# Mutating a minibinder against Hfq

The target is the RNA-binding protein Hfq from Bacillota.

Target sequence: MNKQTMNIQDTFLNQLRKDNIPVTVYLVNGFQIRGVIRAFDNFTIVVESEGKQMMVYKHAISTFTPQKAVSLHPSAQTGGDERRDVPPTDASRS

Starting binder sequence: SNDDNDKNYVYVIKKVKIKPFRSKKSGKRSVAAKPEIYRVKKEYAGDPKAEEFVVTFFFAIELESEDVTPEETYKLVIKQTEEAIKEIFN

The predicted pose of the binder on its target:
Amino acid sequence: MNKQTMNIQDTFLNQLRKDNIPVTVYLVNGFQIRGVIRAFDNFTIVVESEGKQMMVYKHAISTFTPQKAVSLHPSAQTGGDERRDVPPTDASRS
Amino acid sequence: SNDDNDKNYVYVIKKVKIKPFRSKKSGKRSVAAKPEIYRVKKEYAGDPKAEEFVVTFFFAIELESEDVTPEETYKLVIKQTEEAIKEIFN
Repeated sequence: MNKQTMNIQDTFLNQLRKDNIPVTVYLVNGFQIRGVIRAFDNFTIVVESEGKQMMVYKHAISTFTPQKAVSLHPSAQTGGDERRDVPPTDASRS
Repeated sequence: SNDDNDKNYVYVIKKVKIKPFRSKKSGKRSVAAKPEIYRVKKEYAGDPKAEEFVVTFFFAIELESEDVTPEETYKLVIKQTEEAIKEIFN
């Protein structure tokens, strides 16, 4: 059973927030925001851009993307140690 | 505490950017709004130099009909922004 309160979106957002990975937030109207996620809940994300906080309502987001490759290690795709020689963490090879 | 500071402030909505679009999800006329929220201590109300930035909101509103005017749209944006200020800052 999955944690229903900690979905894939929230896990991804939390990783971006914890690691200070810059994101581009694409709004439904074509606006773009570039910054770092500082907080989020079910309805909003707080993005800090140039020292200013922006509270973006999720219904107004088309998508958001990391500005650089996020280290979602191949070992994170499976449970356990079924693959001892997981692929390198640097995505430049594959 | 900073809660005490919130009660001594007037919140000012500035630089309201509104951009129309058609929602791909619903097909309805919509607007996206980017109001900037400032505050100033009540004793300095009206002094732009005393205003400090608080937060920028981003939200969208689906319009109820094709006939909603730009003036009505602006009022909706302001109303929603004022409601958000109350929700966040009491």

All structures here, and all verdicts on whether a mutation strengthens, weakens or maintains binding, are computed rather than measured.

## Phe21 to Ser, Thr56 to Val and Phe59 to Tyr

The starting binder, our first baseline, has no reliable placement on Hfq, so what do these three strand mutations do? Together they are predicted to be harmful. The variant cannot be placed either, leaving no contacts to explain why.

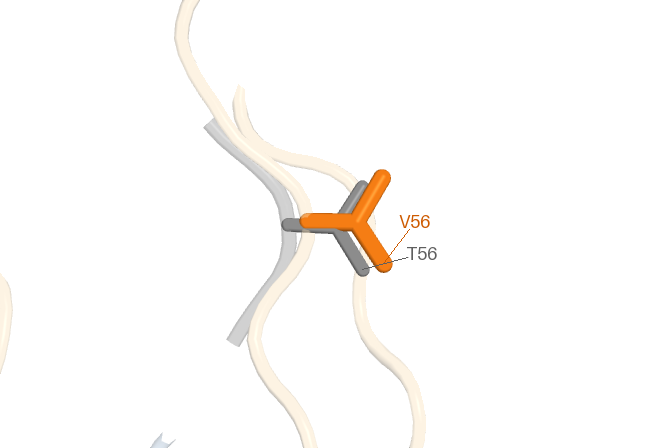
Thr56 to Val, with the old binder overlaid on the new pose: old side chain gray, new one orange, and no target residue (blue in other close-ups) near enough to draw. Only one of the repeated predictions is pictured each time, with dashes for its possible hydrogen bonds; some don't hold up in repeat predictions, and the text doesn't count them.

## Lys19 to Leu

What if Lys19, on the unplaced binder's first strand, becomes leucine? The variant is predicted to bind better and becomes the baseline. It takes a definite position, with Leu19 against Hfq's Phe31. That aromatic ring probably favors a hydrophobic neighbor over a charged one.

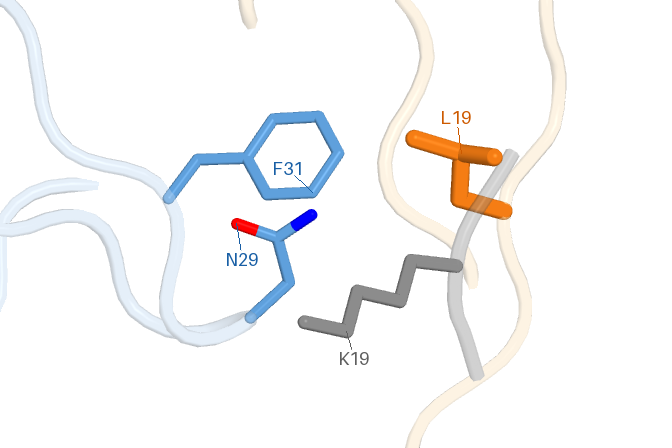
Lys19 to Leu, with target Asn29 and Phe31.

## Phe58 to Glu

Phe58, on the binder's third strand, touches Hfq's Leu27, Met54, Val56 and Ala60, and forms backbone hydrogen bonds with target Met55 and Tyr57. Can glutamate take its place?

This mutation is predicted to be very harmful. The binder loses its reliable placement, probably because burying a charge among hydrophobic side chains is costly.

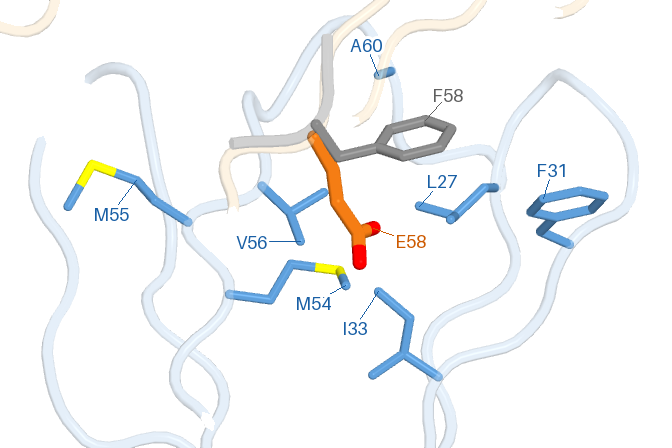
Phe58 to Glu, overlaid on the earlier pose, with target residues including Leu27, Met54 and Val56.

## Phe58 to Ile

How does isoleucine fare in that same hydrophobic patch? It is predicted to be helpful, and the baseline adopts it. Ile58 keeps the backbone bonds and the packing against target Leu27, Met54 and Val56, while trading Ala60 for Ile33. Its branched shape suits a strand and may fit this patch more neatly than a ring.

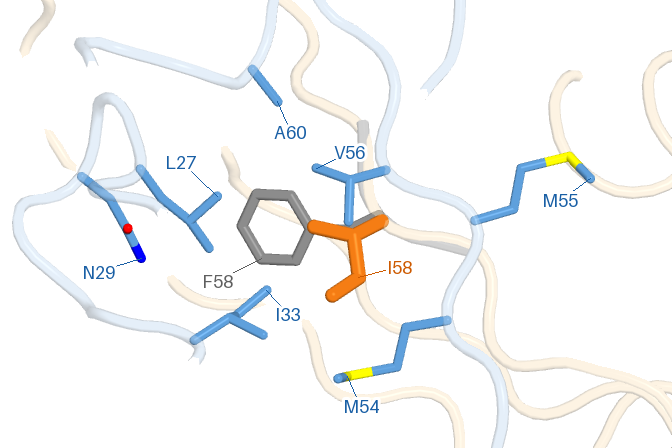
Phe58 to Ile, with target residues including Leu27, Ile33, Met54 and Val56.

## Val54 to Asn, Val55 to His and Ala60 to Gln

Along the third strand, Val54 grazes target Gln53, while Val55 lies against Gln53, Met54 and Met55. The binder's Ala60 touches Hfq's Ala60 and makes a backbone hydrogen bond to its His59. Can all three positions turn polar?

The variant is predicted to bind far worse. It has no dependable pose. Lost Val55 packing or crowding at position 60 could be responsible, but this step cannot separate them.

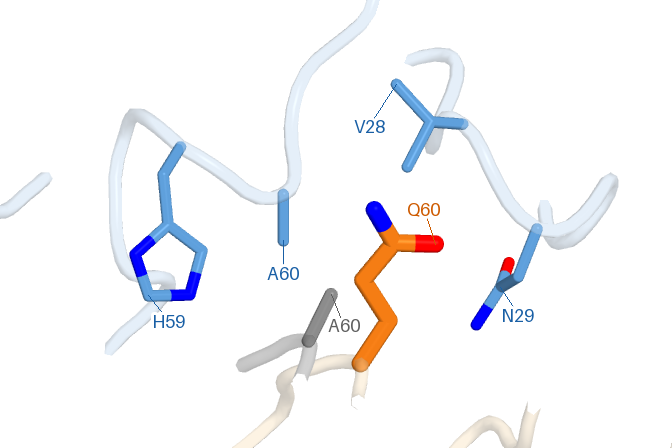
Binder Ala60 to Gln, with target Val28, Asn29, His59 and Ala60.

## Ala32 to Leu

Ala32, on the second strand, touches target Asn29. Is there room for leucine? The design is predicted to bind better, so Leu32 joins the baseline. It keeps that contact and also reaches target Leu27, likely covering hydrophobic surface that alanine leaves open.

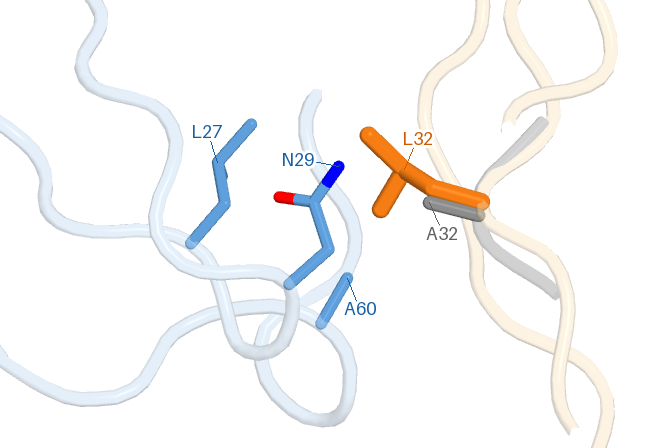
Ala32 to Leu, with target Leu27, Asn29 and Ala60.

## Leu32 to Val, Glu36 to Asp and Phe59 to Thr

Leu32 meets target Leu27 and Asn29, Glu36 on the same strand has no lasting contact, and third-strand Phe59 rests on target Tyr57. What happens when all three shrink?

The combination is predicted to be very harmful. Val32 loses Leu27, Asp36 stays out of contact, and Thr59 still touches Tyr57. Reduced packing at 32 or 59 is plausible, though no single mutation can be blamed.

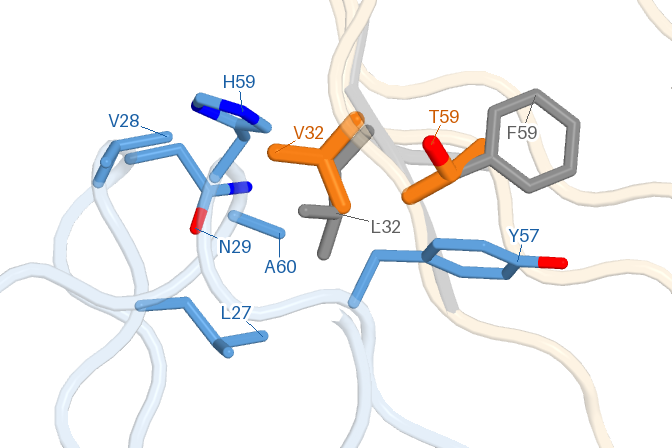
Leu32 to Val and Phe59 to Thr, with target residues including Leu27, Asn29 and Tyr57.

## Ala84 to Leu

Ala84, in the binder's helix, only brushes target Tyr57. What does a longer side chain do? With leucine, the design is predicted to bind worse. Leu84 does pack against Tyr57, so the contacts alone don't explain the loss.

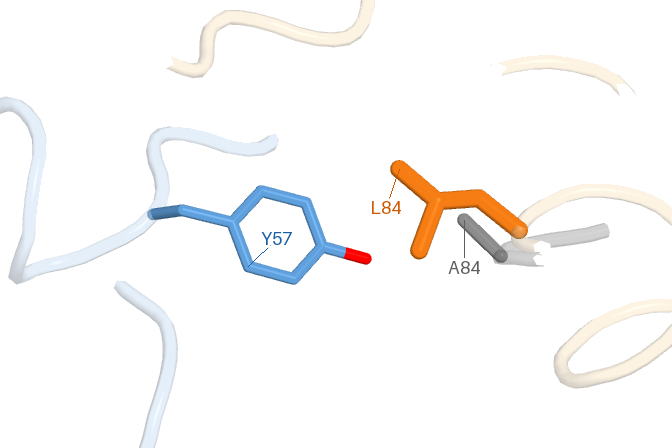
Ala84 to Leu, beside target Tyr57.

## Phe53 to Asn

Does it matter that Phe53, on the third strand, leans on target Lys52? Swapping in asparagine is predicted to be harmless, and the baseline stays as it is. Asn53 makes no lasting contact, suggesting that this packing contributes little.

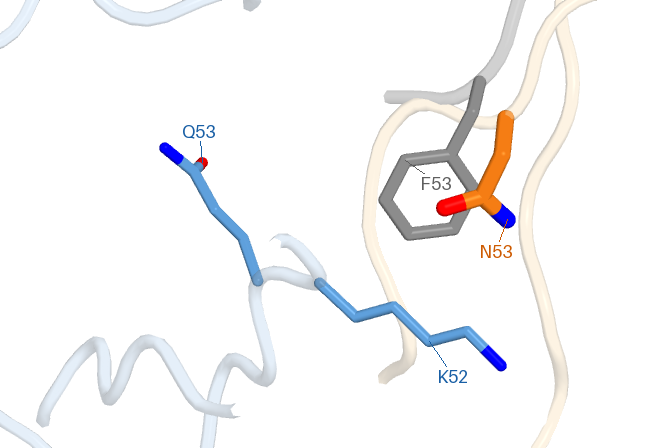
Phe53 to Asn, with target Lys52 and Gln53.

## Phe59 to Leu

Can leucine stand in for Phe59 against target Tyr57? The variant is predicted to bind far worse. Leu59 still touches Tyr57, so hydrophobic contact alone seems insufficient. A broad, flat ring probably matches the tyrosine more closely.

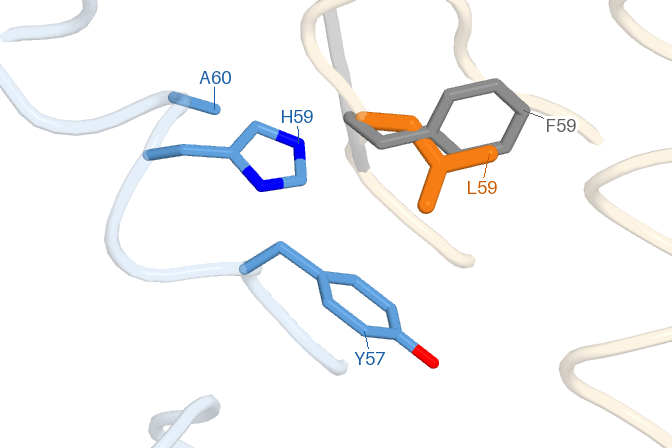
Phe59 to Leu, with target Tyr57, His59 and Ala60.

## Phe53 to Ile, Phe57 to Met and Phe59 to Arg

These third-strand phenylalanines touch target Lys52, Met55 and Tyr57, respectively. What comes of replacing all three rings?

This step is predicted to be harmful. Ile53 loses its contact, Met57 stays on Met55, and Arg59 both packs against and hydrogen-bonds to Tyr57. Arginine's flat end may partly imitate a ring, but its effect is mixed with the other two.

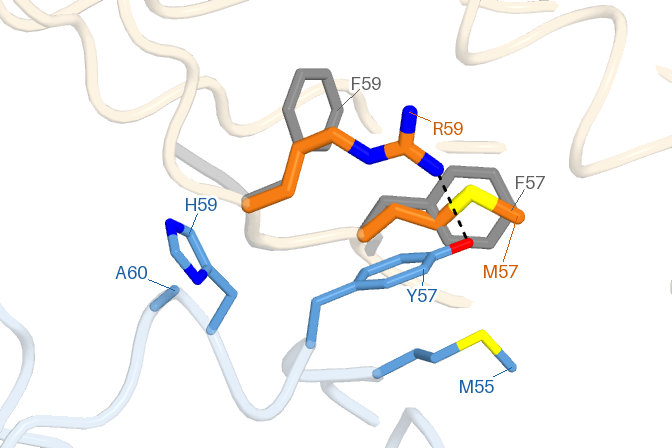
Phe59 to Arg and Phe57 to Met, with target Met55, Tyr57, His59 and Ala60.

## Ala84 to Ile

What about isoleucine where Ala84 skims target Tyr57? The design is predicted to bind about as well as the baseline, which keeps alanine. Like leucine, Ile84 packs against Tyr57 without a gain, so extra contact from here seems of little value.

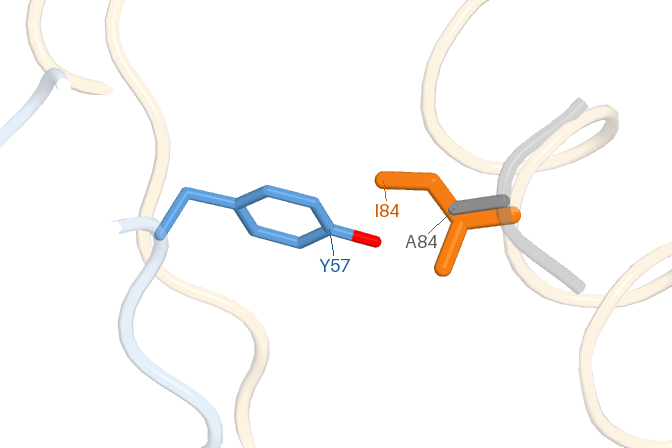
Ala84 to Ile, beside target Tyr57.

## Phe57 to Tyr

The binder's Phe57 sits on target Met55. How much does an added hydroxyl matter? It is predicted to be very harmful. The new tyrosine keeps Met55 and also touches Hfq's own Tyr57. The contacts offer no clear cause, though the hydroxyl may be buried without a hydrogen-bond partner.

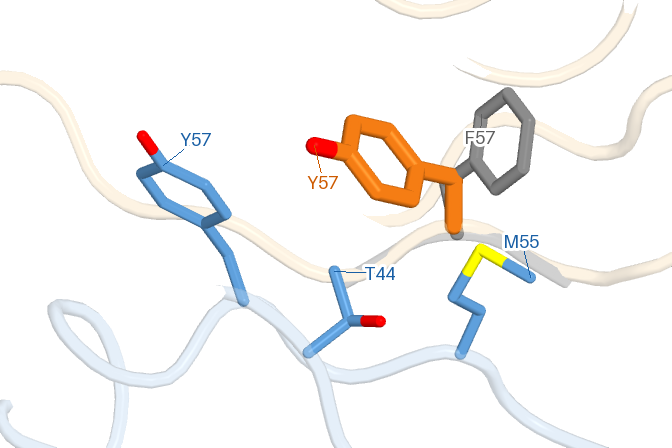
Binder Phe57 to Tyr, with target Thr44, Met55 and Tyr57.

## Leu19 to Tyr, Lys34 to Met and Gln80 to Arg

Leu19 rests on target Phe31, second-strand Lys34 has no stable contact, and Gln80 in the helix grazes target His59. How do the three mutations fare together?

The variant is predicted to bind better, and all three enter the baseline. Tyr19 and Met34 both meet Phe31, Arg80 has no lasting contact, and the binder's Ala60 stops packing against Hfq's Ala60. Fuller coverage of Phe31 is a likely reason, but the credit belongs to the set.

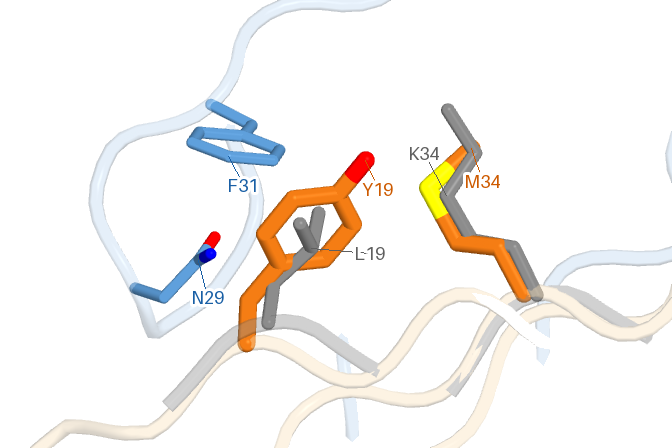
Leu19 to Tyr and Lys34 to Met, with target Asn29 and Phe31.

## Phe59 to Tyr

Can Phe59, lying against target Tyr57, take a hydroxyl? The mutation is predicted to be harmless, though it is not carried forward. Tyr59 keeps the same contact, consistent with the ring being what matters here.

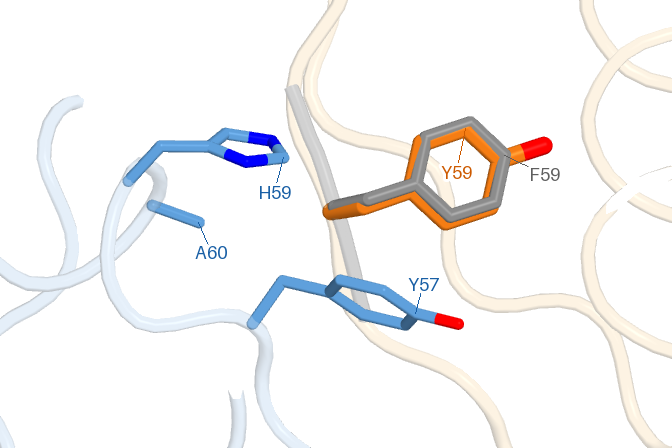
Phe59 to Tyr, with target Tyr57, His59 and Ala60.

## Leu32 to Tyr

What if Leu32, against target Leu27 and Asn29, grows into tyrosine? The design is predicted to bind far worse. Tyr32 keeps both contacts, adds target Val28 and Ala60, and hydrogen-bonds to the latter's backbone. However, the binder's Ile58 loses its contact with Leu27, suggesting that the bulky ring disrupts more valuable packing.

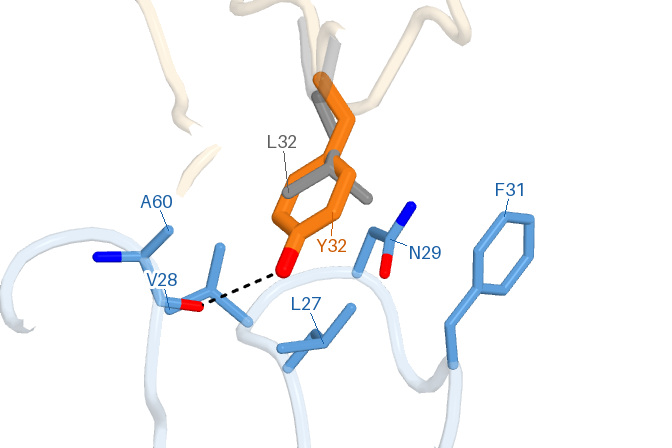
Leu32 to Tyr, with target Leu27, Val28, Asn29, Phe31 and Ala60.

## Pro70 to Tyr

Pro70, in the helix, has no steady contact with Hfq. Does tyrosine change anything? The variant is predicted to bind about the same, and proline stays. Tyr70 makes no lasting contact either, presumably because it lies outside the interface.

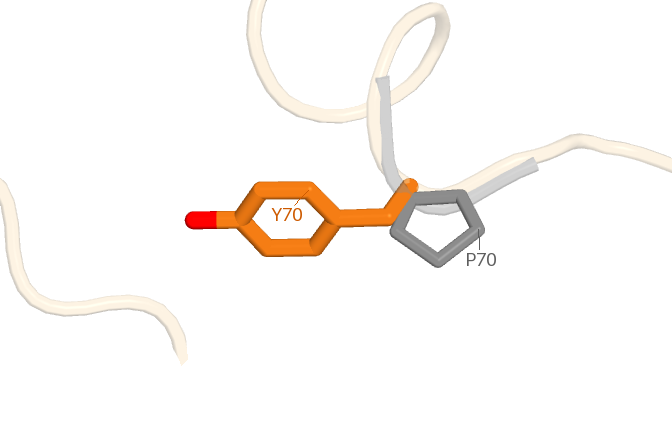
Pro70 to Tyr, with no target residue near enough to draw.

## What Hfq wants from a binder

The best design carries Tyr19, Leu32, Met34, Ile58 and Arg80. It is predicted to bind far better than the start, with a confidently modelled interface.

Final sequence: SNDDNDKNYVYVIKKVKIYPFRSKKSGKRSVLAMPEIYRVKKEYAGDPKAEEFVVTFIFAIELESEDVTPEETYKLVIKRTEEAIKEIFN

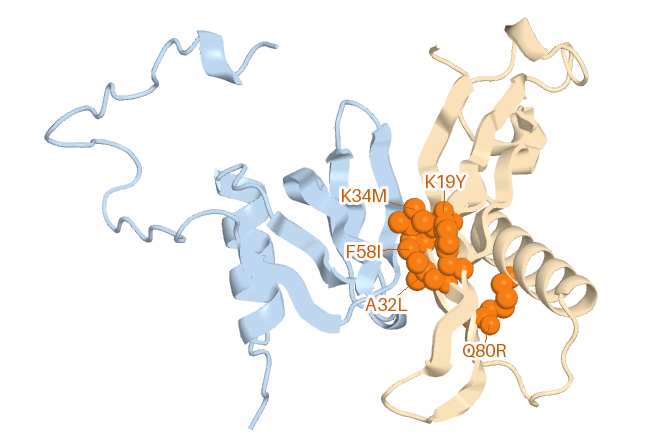
The final complex, with Hfq pale blue, the binder pale orange and side chains that differ from the start as orange spheres.

The predictions favor a binder that pairs a strand with one of Hfq's. Binder Thr56 and Ile58 form backbone hydrogen bonds along target Gln53, Met55 and Tyr57, and binder Ala60 adds one to His59.

Along that strand, they favor hydrophobic side chains. Isoleucine is the best residue tried at 58, facing target Leu27, Met54 and Val56. Binder Val55 and Phe57, joined by Ile88 from the helix, cover target Met55. Position 59 does best with phenylalanine or tyrosine against target Tyr57.

On the other strands, the predictions favor a medium-sized leucine at 32 to reach target Leu27, and aromatic or hydrophobic residues at 19 and 34 around target Phe31, although Met34 is never tested alone. Binder Phe21 covers the target's loop at Val28 and Asn29.

They disfavor a negative charge at 58, tyrosine at 32 or 57, leucine at 59 or 84, and making 54, 55 and 60 polar together. The single swaps at 53 and 70 matter little. Added contacts do not reliably improve predicted binding, so the fit of each side chain appears to count for more than how much it touches.